# Fitting a helical minibinder to YabP

How does a helix grip exposed strands where oily side chains lie among acidic ones? It must cover the nonpolar surface while accommodating nearby charges and backbone groups that would otherwise bond to water. Our target is the sporulation protein YabP from a Clostridiales bacterium, and our binder has three helices. All structures and outcomes here come from computational prediction, and real binding may differ.

Target: MEKNRQGGQSNVVLLAREKLTASGIYEVTGFDEMQIEAKTAQGLLLIRGSGLHIESFDAESGELAMTGRVDGLVYTDREQKRGFLAGLLR

Starting binder: SNKKEILKKLLKRLIVALEILISRAMRKFEEEGKESPELKESKKEAKKLKKEYEYVMKNDVSNEKIKDLIKRVIKLIKKVKKLLQ

This is the structural model for those sequences.
């Protein structure tokens, strides 16, 4: 059985392709300046772009805020294991 | 001052890192069907540190208080990383 946190719905709001907020994020599995990878109830969310920075993340509420130029948003059921944590302390 | 802003930036990055690691630990134990008293305590401590972080970001606190908070966040990061092993 798939367990979803609180309602199981993930939403994404993208403003001016430079500010993104997302809800329903179970886990951030990888990020660097070109990509952020996160698990949601609707699948693995890949955010691609340049100059990407995570501004805040709350593990309990599942709320994520980031900045940077966003080029694309893709949902997939397949994990990507590359460059994880490369941008963690930038 | 320039020093204070560098410390606040580092603190922000460490708080984000802590939350990401907690999310990974939460997922690990959920998938294993296990509960972890250590993770529960780490989540409580993280909530406390995050409130202190928010206070630091809104107020003029001494560099020494910021450095102390940074050290405490790093310590918790190390503790949570052990849960992922």
């Amino acid at each position: 059985m798939e367990k979803n946190r609180q309602g199981g719905q993930s939403n994404v709001v993208l403003l001016a392709r430079e500010k993104l907020t997302a809800s329903g994020i179970y886990e951030v599995t990888g990020f660097d300046e070109m990509q952020i990878e996160a698990k949601t109830a609707q699948g693995l969310l890949l955010i691609r772009g340049s100059g990407l920075h995570i501004e805040s993340f709350d593990a309990e509420s599942g709320e994520l805020a980031m900045t940077g130029r966003v080029d694309g948003l893709v949902y997939t059921d397949r994990e990507q294991k590359r460059g994880f944590l490369a941008g963690l302390l930038r | 001052s320039n020093k204070k802003e560098i410390l606040k930036k580092l603190l922000k990055r460490l708080i984000v890192a802590l939350e990401i690691l907690i999310s990974r630990a939460m997922r690990k134990f959920e998938e294993e069907g296990k509960e972890s008293p250590e993770l529960k305590e780490s989540k409580k401590e993280a909530k406390k540190l995050k409130k202190e972080y928010e206070y630091v970001m809104k107020n003029d606190v001494s560099n020494e208080k910021i450095k102390d908070l940074i050290k405490r966040v790093i310590k918790l990061i190390k503790k949570v990383k052990k849960l992922l092993q």

Initially, helix 1 lays V16 against target I54, and I20 against target V28, F31 and F57. Helix 2 offers K43 and K50 to target E60 and D58. Each round changes binder residues in the reference, the best design so far.

## Round 1: I20->V, S23->T, R27->Y, E31->H

Problem: What follows from these changes along helix 1?

Solution: The variant is predicted to bind more weakly. V20 keeps isoleucine's partners, though the smaller side chain may fill the space less well. T23 retains the hydrogen bond to target V28's backbone, Y27 adds contact with target Y26, and H31 has no lasting partner. The contacts reveal no clear culprit.

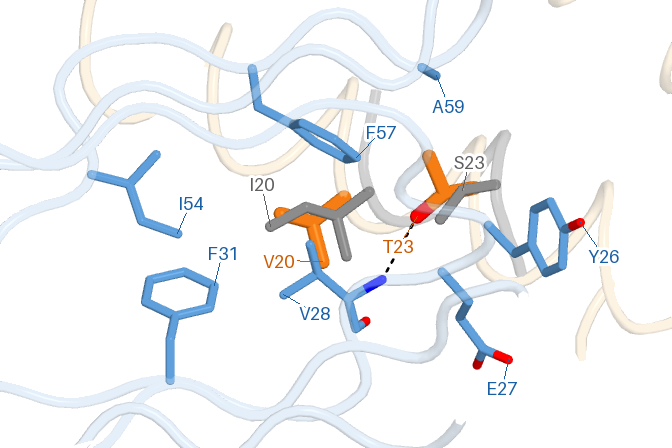
S23->T and I20->V near target V28, F31 and F57, with old side chains gray, new ones orange and target residues blue. Here and below, any dashes link polar atoms that lie close in one sampled model; the description keeps to bonds found in a majority of the models.

## Round 2: K12->R, R13->M, R24->Q, R27->Y

Problem: How does rearranging helix 1's positive charges play out?

Solution: Predicted binding is essentially unchanged, so the reference stays. R12 preserves the salt bridge to target E55, and M13 remains unengaged. Q24 trades a bridge to target E27 for a hydrogen bond to target V28's backbone, while Y27 removes a positive charge beside target K39. Gains and losses may cancel.

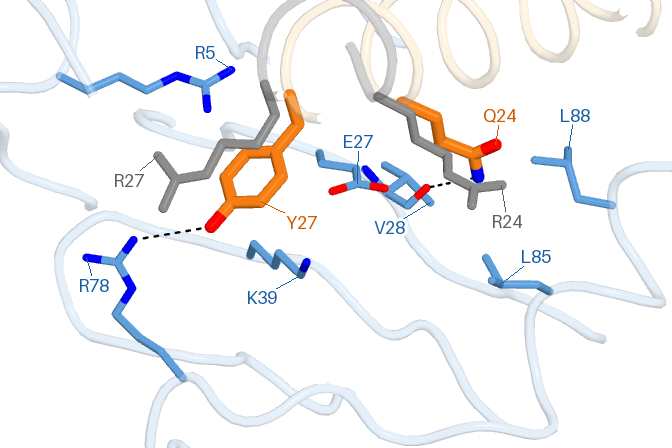
R27->Y and R24->Q near target E27, V28 and K39.

## Round 3: R13->Y, M26->K, K50->V

Problem: What if one lysine arrives and another leaves?

Solution: The calculation strongly disfavors this set. Y13 reaches target F84 and K26 bonds to target A59's backbone. Valine, however, cannot reproduce K50's salt bridge to target D58 or its hydrogen bond to target F57's backbone, which plausibly outweighs those gains.

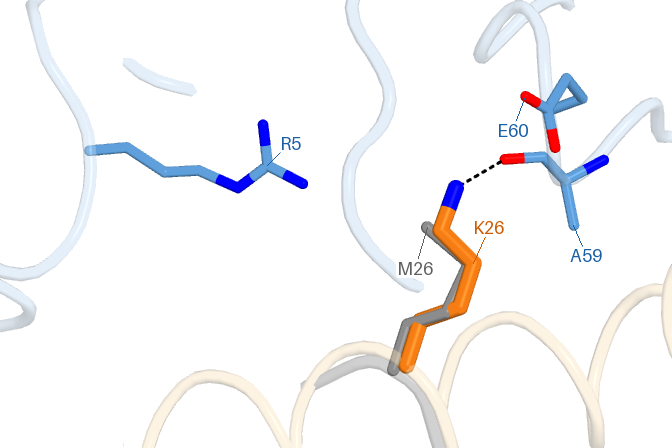
M26->K near target R5, A59 and E60.

## Round 4: K12->R, E19->Q, I22->T

Problem: How do these three polar replacements fare?

Solution: They are predicted to weaken binding greatly. The binder shifts: R12 only grazes target E55, Q19 leaves target F57, and T22 leaves target A59. Since R12 kept its bridge in round 2, the other changes or the combination may be responsible.

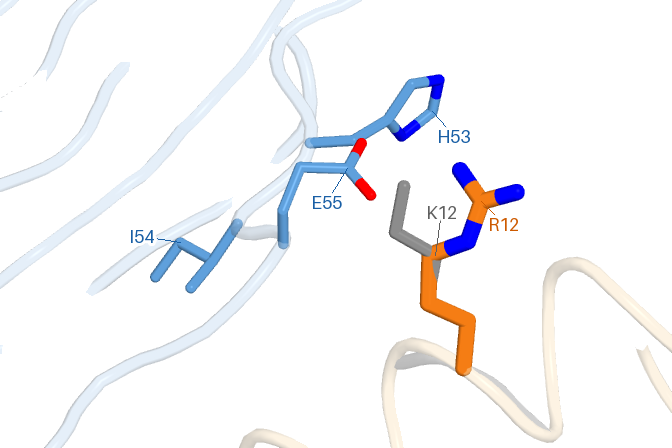
K12->R near target H53, I54 and E55, with the old binder laid onto the new pose.

## Round 5: L14->V, V16->I, R27->N, E30->F

Problem: What comes of resizing two hydrophobic residues and removing two charges?

Solution: This design is predicted to bind more tightly and becomes the reference, carrying all four changes forward. The larger I16 extends from target I54 to E55 and S56. N27 hydrogen-bonds to target E27 and removes likely repulsion from target K39, which now pairs with binder E31. F30 rests against target M1 and E2, while V14 has no steady partner. Credit cannot be assigned to any single change.

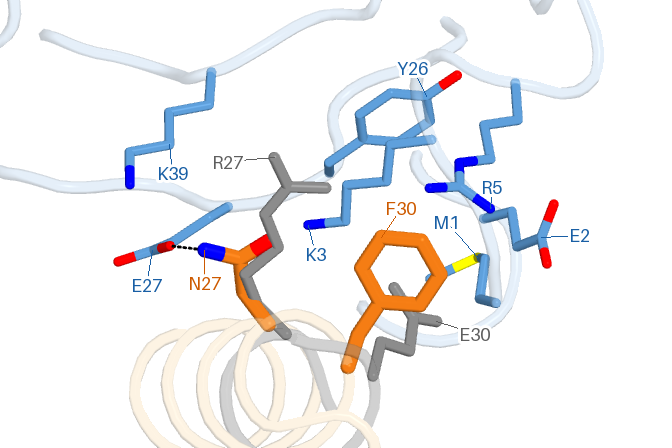
R27->N and E30->F near target M1, E2, E27 and K39.

## Round 6: I16->A, E19->F, F30->K

Problem: What happens when hydrophobic bulk is redistributed along helix 1?

Solution: Much weaker binding is predicted, with no reliable placement of the binder. Alanine probably covers less of target I54 than isoleucine did, and F19's side chain cannot hydrogen-bond to target A59's backbone, but these explanations remain conjecture.

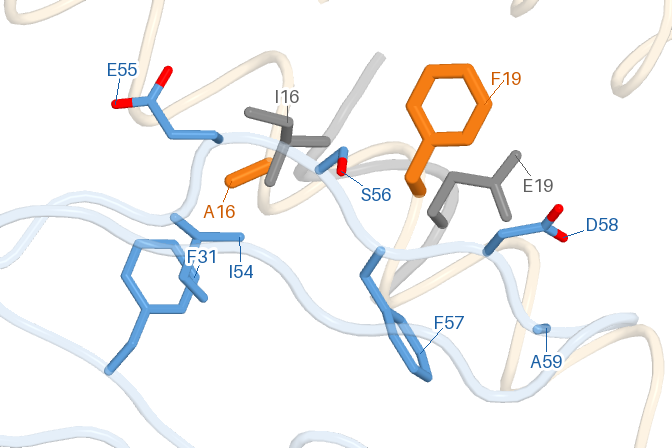
I16->A and E19->F near target I54, F57 and A59.

## Round 7: A17->L, E19->D, I20->T, K81->Y

Problem: How do these changes to helices 1 and 3 work out?

Solution: The variant is heavily disfavored by the calculation. D19 retains glutamate's contacts, L17 merely brushes target L88, and Y81 has no partner. T20 leaves target F31 and scarcely reaches V28 and F57, suggesting that a small polar residue suits this oily patch poorly.

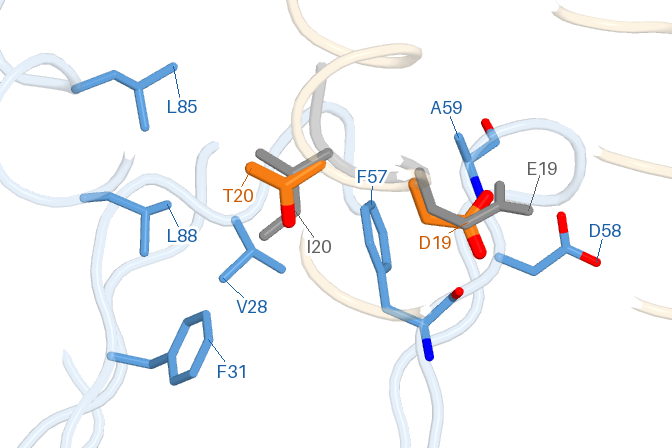
I20->T and E19->D near target V28, F31, F57 and D58.

## Round 8: E19->H, F30->E, K48->E

Problem: What does moving the acidic groups around do?

Solution: The calculation finds little difference, and the reference stands. H19 keeps the bond to target A59's backbone without placing a negative charge beside target D58. E30 gives up phenylalanine's contacts, perhaps offsetting that relief. Position 48, on helix 2, stays uninvolved.

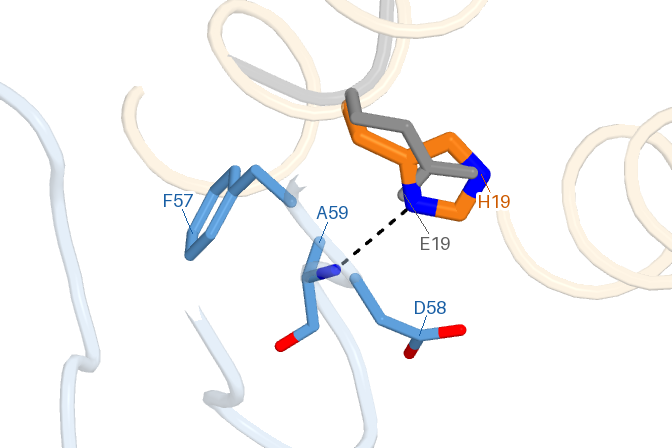
E19->H beside target F57, D58 and A59.

## Round 9: I16->L, S23->T, N27->K

Problem: What do an isomer, an added methyl and a new charge bring?

Solution: They are predicted to weaken binding sharply, and the binder's position becomes uncertain. K27 could revive repulsion from target K39, while L16 and T23 change the shapes facing the strands. No dependable contacts exist to test either idea.

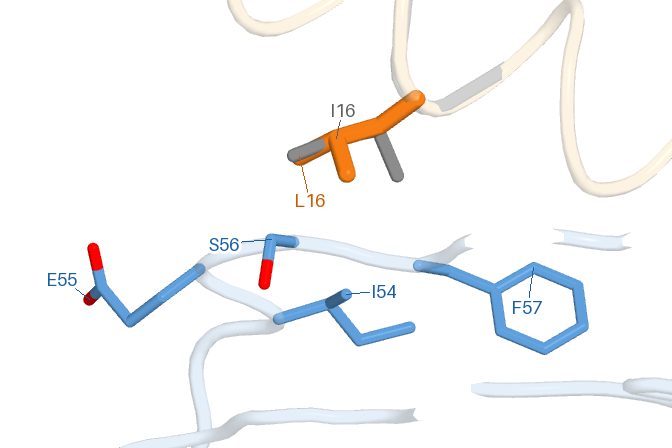
I16->L near target I54, E55 and S56, with the variant laid onto the earlier design's pose.

## Round 10: E19->Q, F30->E, K43->R

Problem: How do two revisited changes behave alongside an arginine on helix 2?

Solution: The calculation favors this combination, which becomes the reference. Q19 keeps target F57 and the bond to A59's backbone while shedding the charge near D58. R43 bridges target E2 as well as E60, and E30 pairs with target R5 and hydrogen-bonds to Q6. Binder M26 moves from target A59 to R5. Q19 and E30 lacked steady partners in rounds 4 and 8 respectively, so context evidently matters.

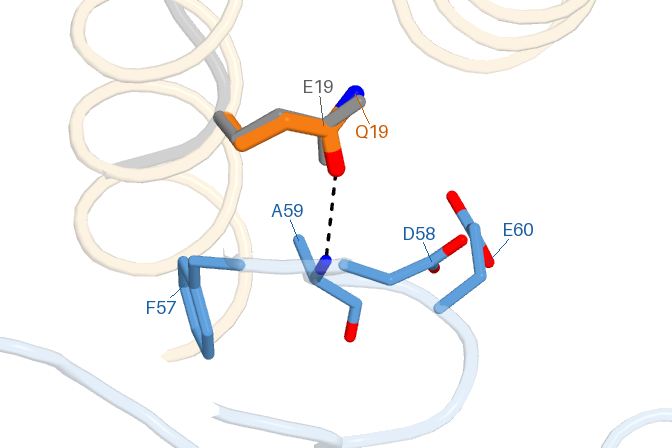
E19->Q beside target F57, D58, A59 and E60.

## Round 11: I16->V, Q19->S, M26->R, N27->R

Problem: What results from two smaller side chains and two arginines?

Solution: The design is predicted to bind far more weakly. R26 gains a bridge to target E60, but V16 touches only target I54, and S19 bonds to target F57's backbone instead of A59's. R27 loses asparagine's hydrogen bonds to target Q6 and E27 and sits near K39. Lost packing and repulsion may both contribute.

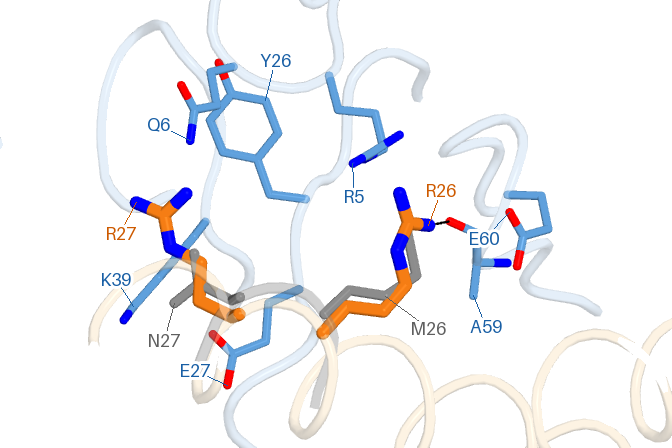
N27->R and M26->R near target E27, K39, A59 and E60.

## Round 12: Q19->E, M26->K, R43->E

Problem: What about two new acids and a lysine?

Solution: Predicted binding weakens substantially. E19 returns a negative charge beside target D58, and K26 exchanges target R5 for A59's backbone. E43 loses the bridges to target E2 and E60, as expected of an acid facing acids, although binder K47 now bridges E60.

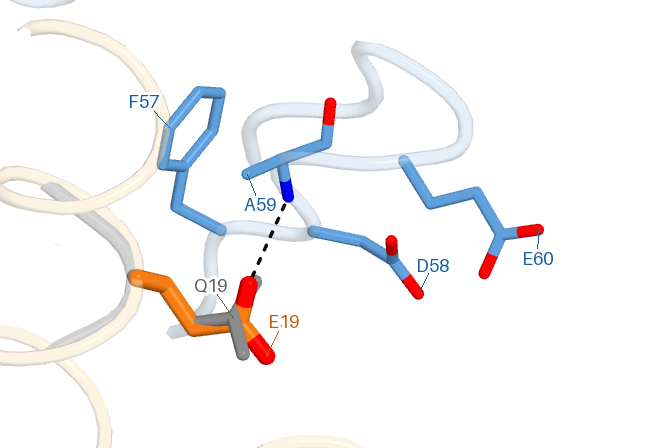
Q19->E beside target F57, D58 and A59.

## Round 13: R24->L, E30->Q, R43->S

Problem: How does the binder respond to losing three charges?

Solution: The calculation strongly disfavors the result. L24 touches target L85 but cannot make arginine's hydrogen bonds to the backbone of target V28 and T29. Q30 hardly reaches target R5 and Q6, and S43 has no partner. The added nonpolar contact apparently cannot repay these losses.

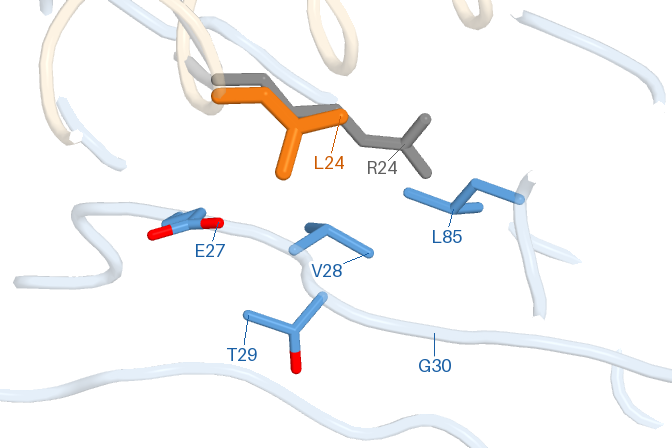
R24->L near target E27, V28, T29 and L85.

## Round 14: I16->L, Q19->S, N27->D

Problem: What happens when both amides are replaced alongside a leucine swap?

Solution: Binding is predicted to be much weaker. D27 bridges target K39 but crowds the like-charged target E27, suggesting that either charge meets an opponent here. L16 loses target E55, S19 loses target A59, and binder S23 loses its bond to target V28's backbone.

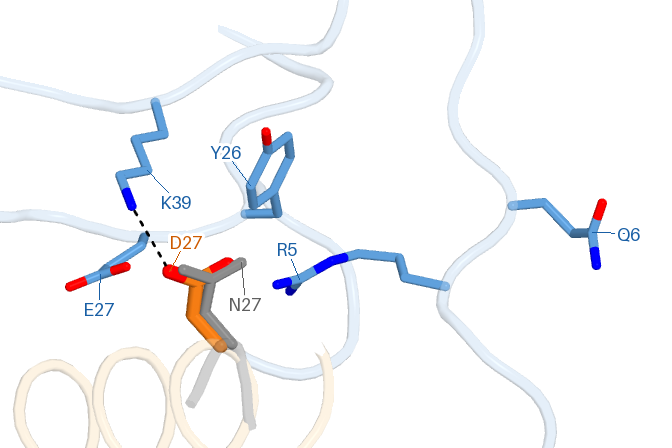
N27->D near target Q6, E27 and K39.

## Round 15: Q19->R, R24->L, E30->S

Problem: What if helix 1 carries arginine at 19 instead of 24?

Solution: This set is predicted to weaken binding severely, leaving no trustworthy arrangement. L24 and S30 presumably forfeit bonds to the target backbone and target R5, respectively. R19's own effect cannot be read.

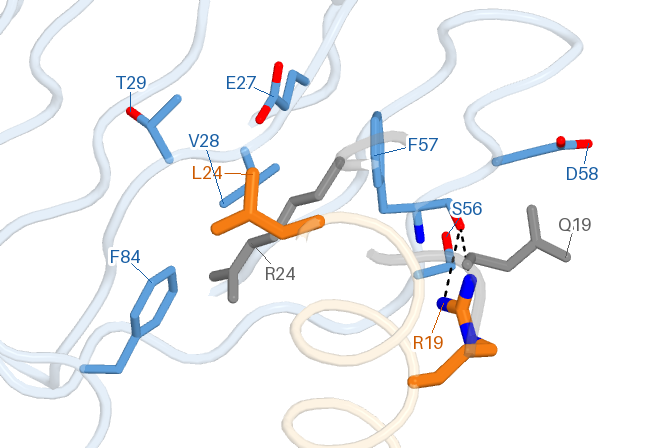
R24->L and Q19->R near target V28, T29, F57 and D58.

## Round 16: K12->N, Q19->F, S23->T, R43->E

Problem: How does this mixture across helices 1 and 2 fare?

Solution: It is strongly disfavored by the calculation. The binder docks differently, and none of the new residues holds a steady contact. Removing the positive partners of target E55 and E60 may help dislodge it.

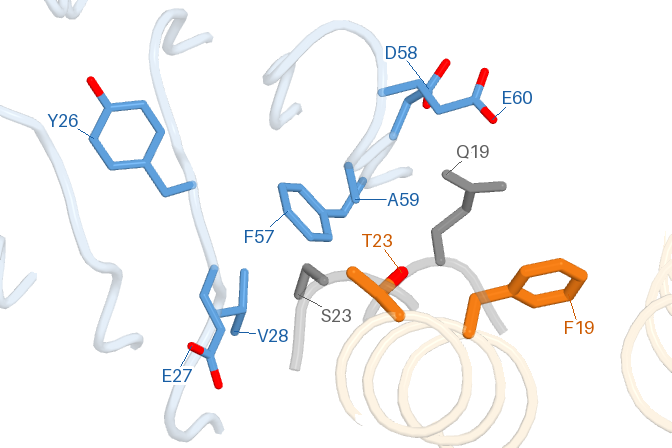
S23->T and Q19->F near target V28, F57 and A59.

## Round 17: Q19->S, I20->L, K50->A

Problem: What follows from two shorter side chains and an isomer?

Solution: The variant is predicted to bind more weakly. L20 retains target V28, F31 and F57, but A50 loses the bridge to target D58. S19 again bonds to target F57's backbone instead of A59's. The polar changes are plausible causes, though neither is isolated.

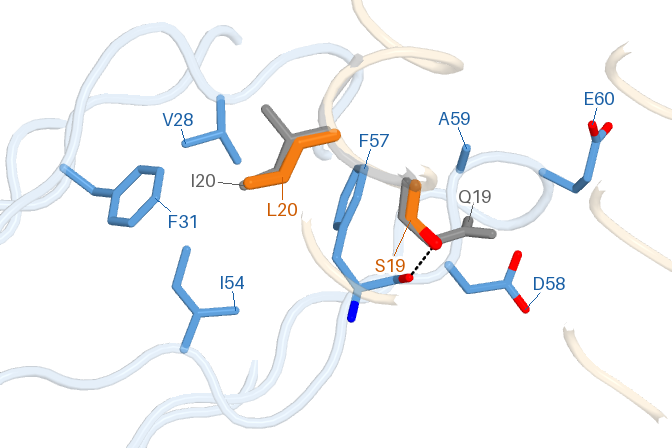
I20->L and Q19->S near target V28, F31, F57 and A59.

## What this target wants

The best design comes from round 10 and carries L14->V, V16->I, E19->Q, R27->N and K43->R. It is predicted to bind far more tightly than the start, with a confidently modelled interface.

Final binder: SNKKEILKKLLKRVIIALQILISRAMNKFEEEGKESPELKESRKEAKKLKKEYEYVMKNDVSNEKIKDLIKRVIKLIKKVKKLLQ

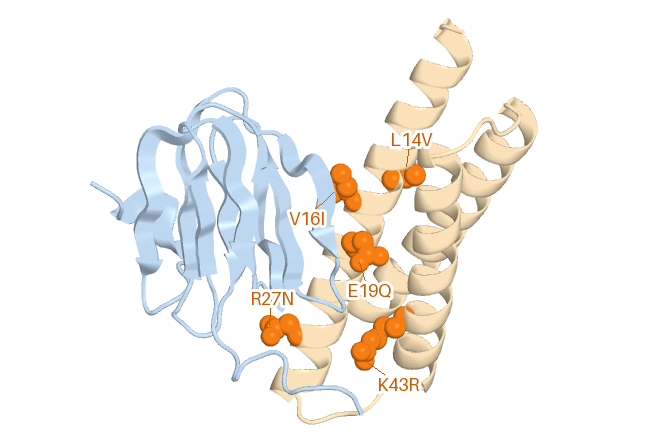
The final complex, with target pale blue, binder pale orange and side chains that differ from the start as orange spheres.

The predictions favor isoleucine at binder positions 16 and 20, covering target I54 and the V28, F31 and F57 patch. They favor hydrogen bonds to the target backbone from Q19, S23 and R24, and neutral N27 between target E27 and K39. Around these, binder K12, R43 and K50 meet target acids, while binder E30 and E31 meet target R5 and K39.

Because changes came in groups, the cautions are inferences. The predictions argue against shrinking 16 or 20, putting phenylalanine or serine at 19, adding threonine at 23, charging 27, or stripping the positive charge from 43 or 50.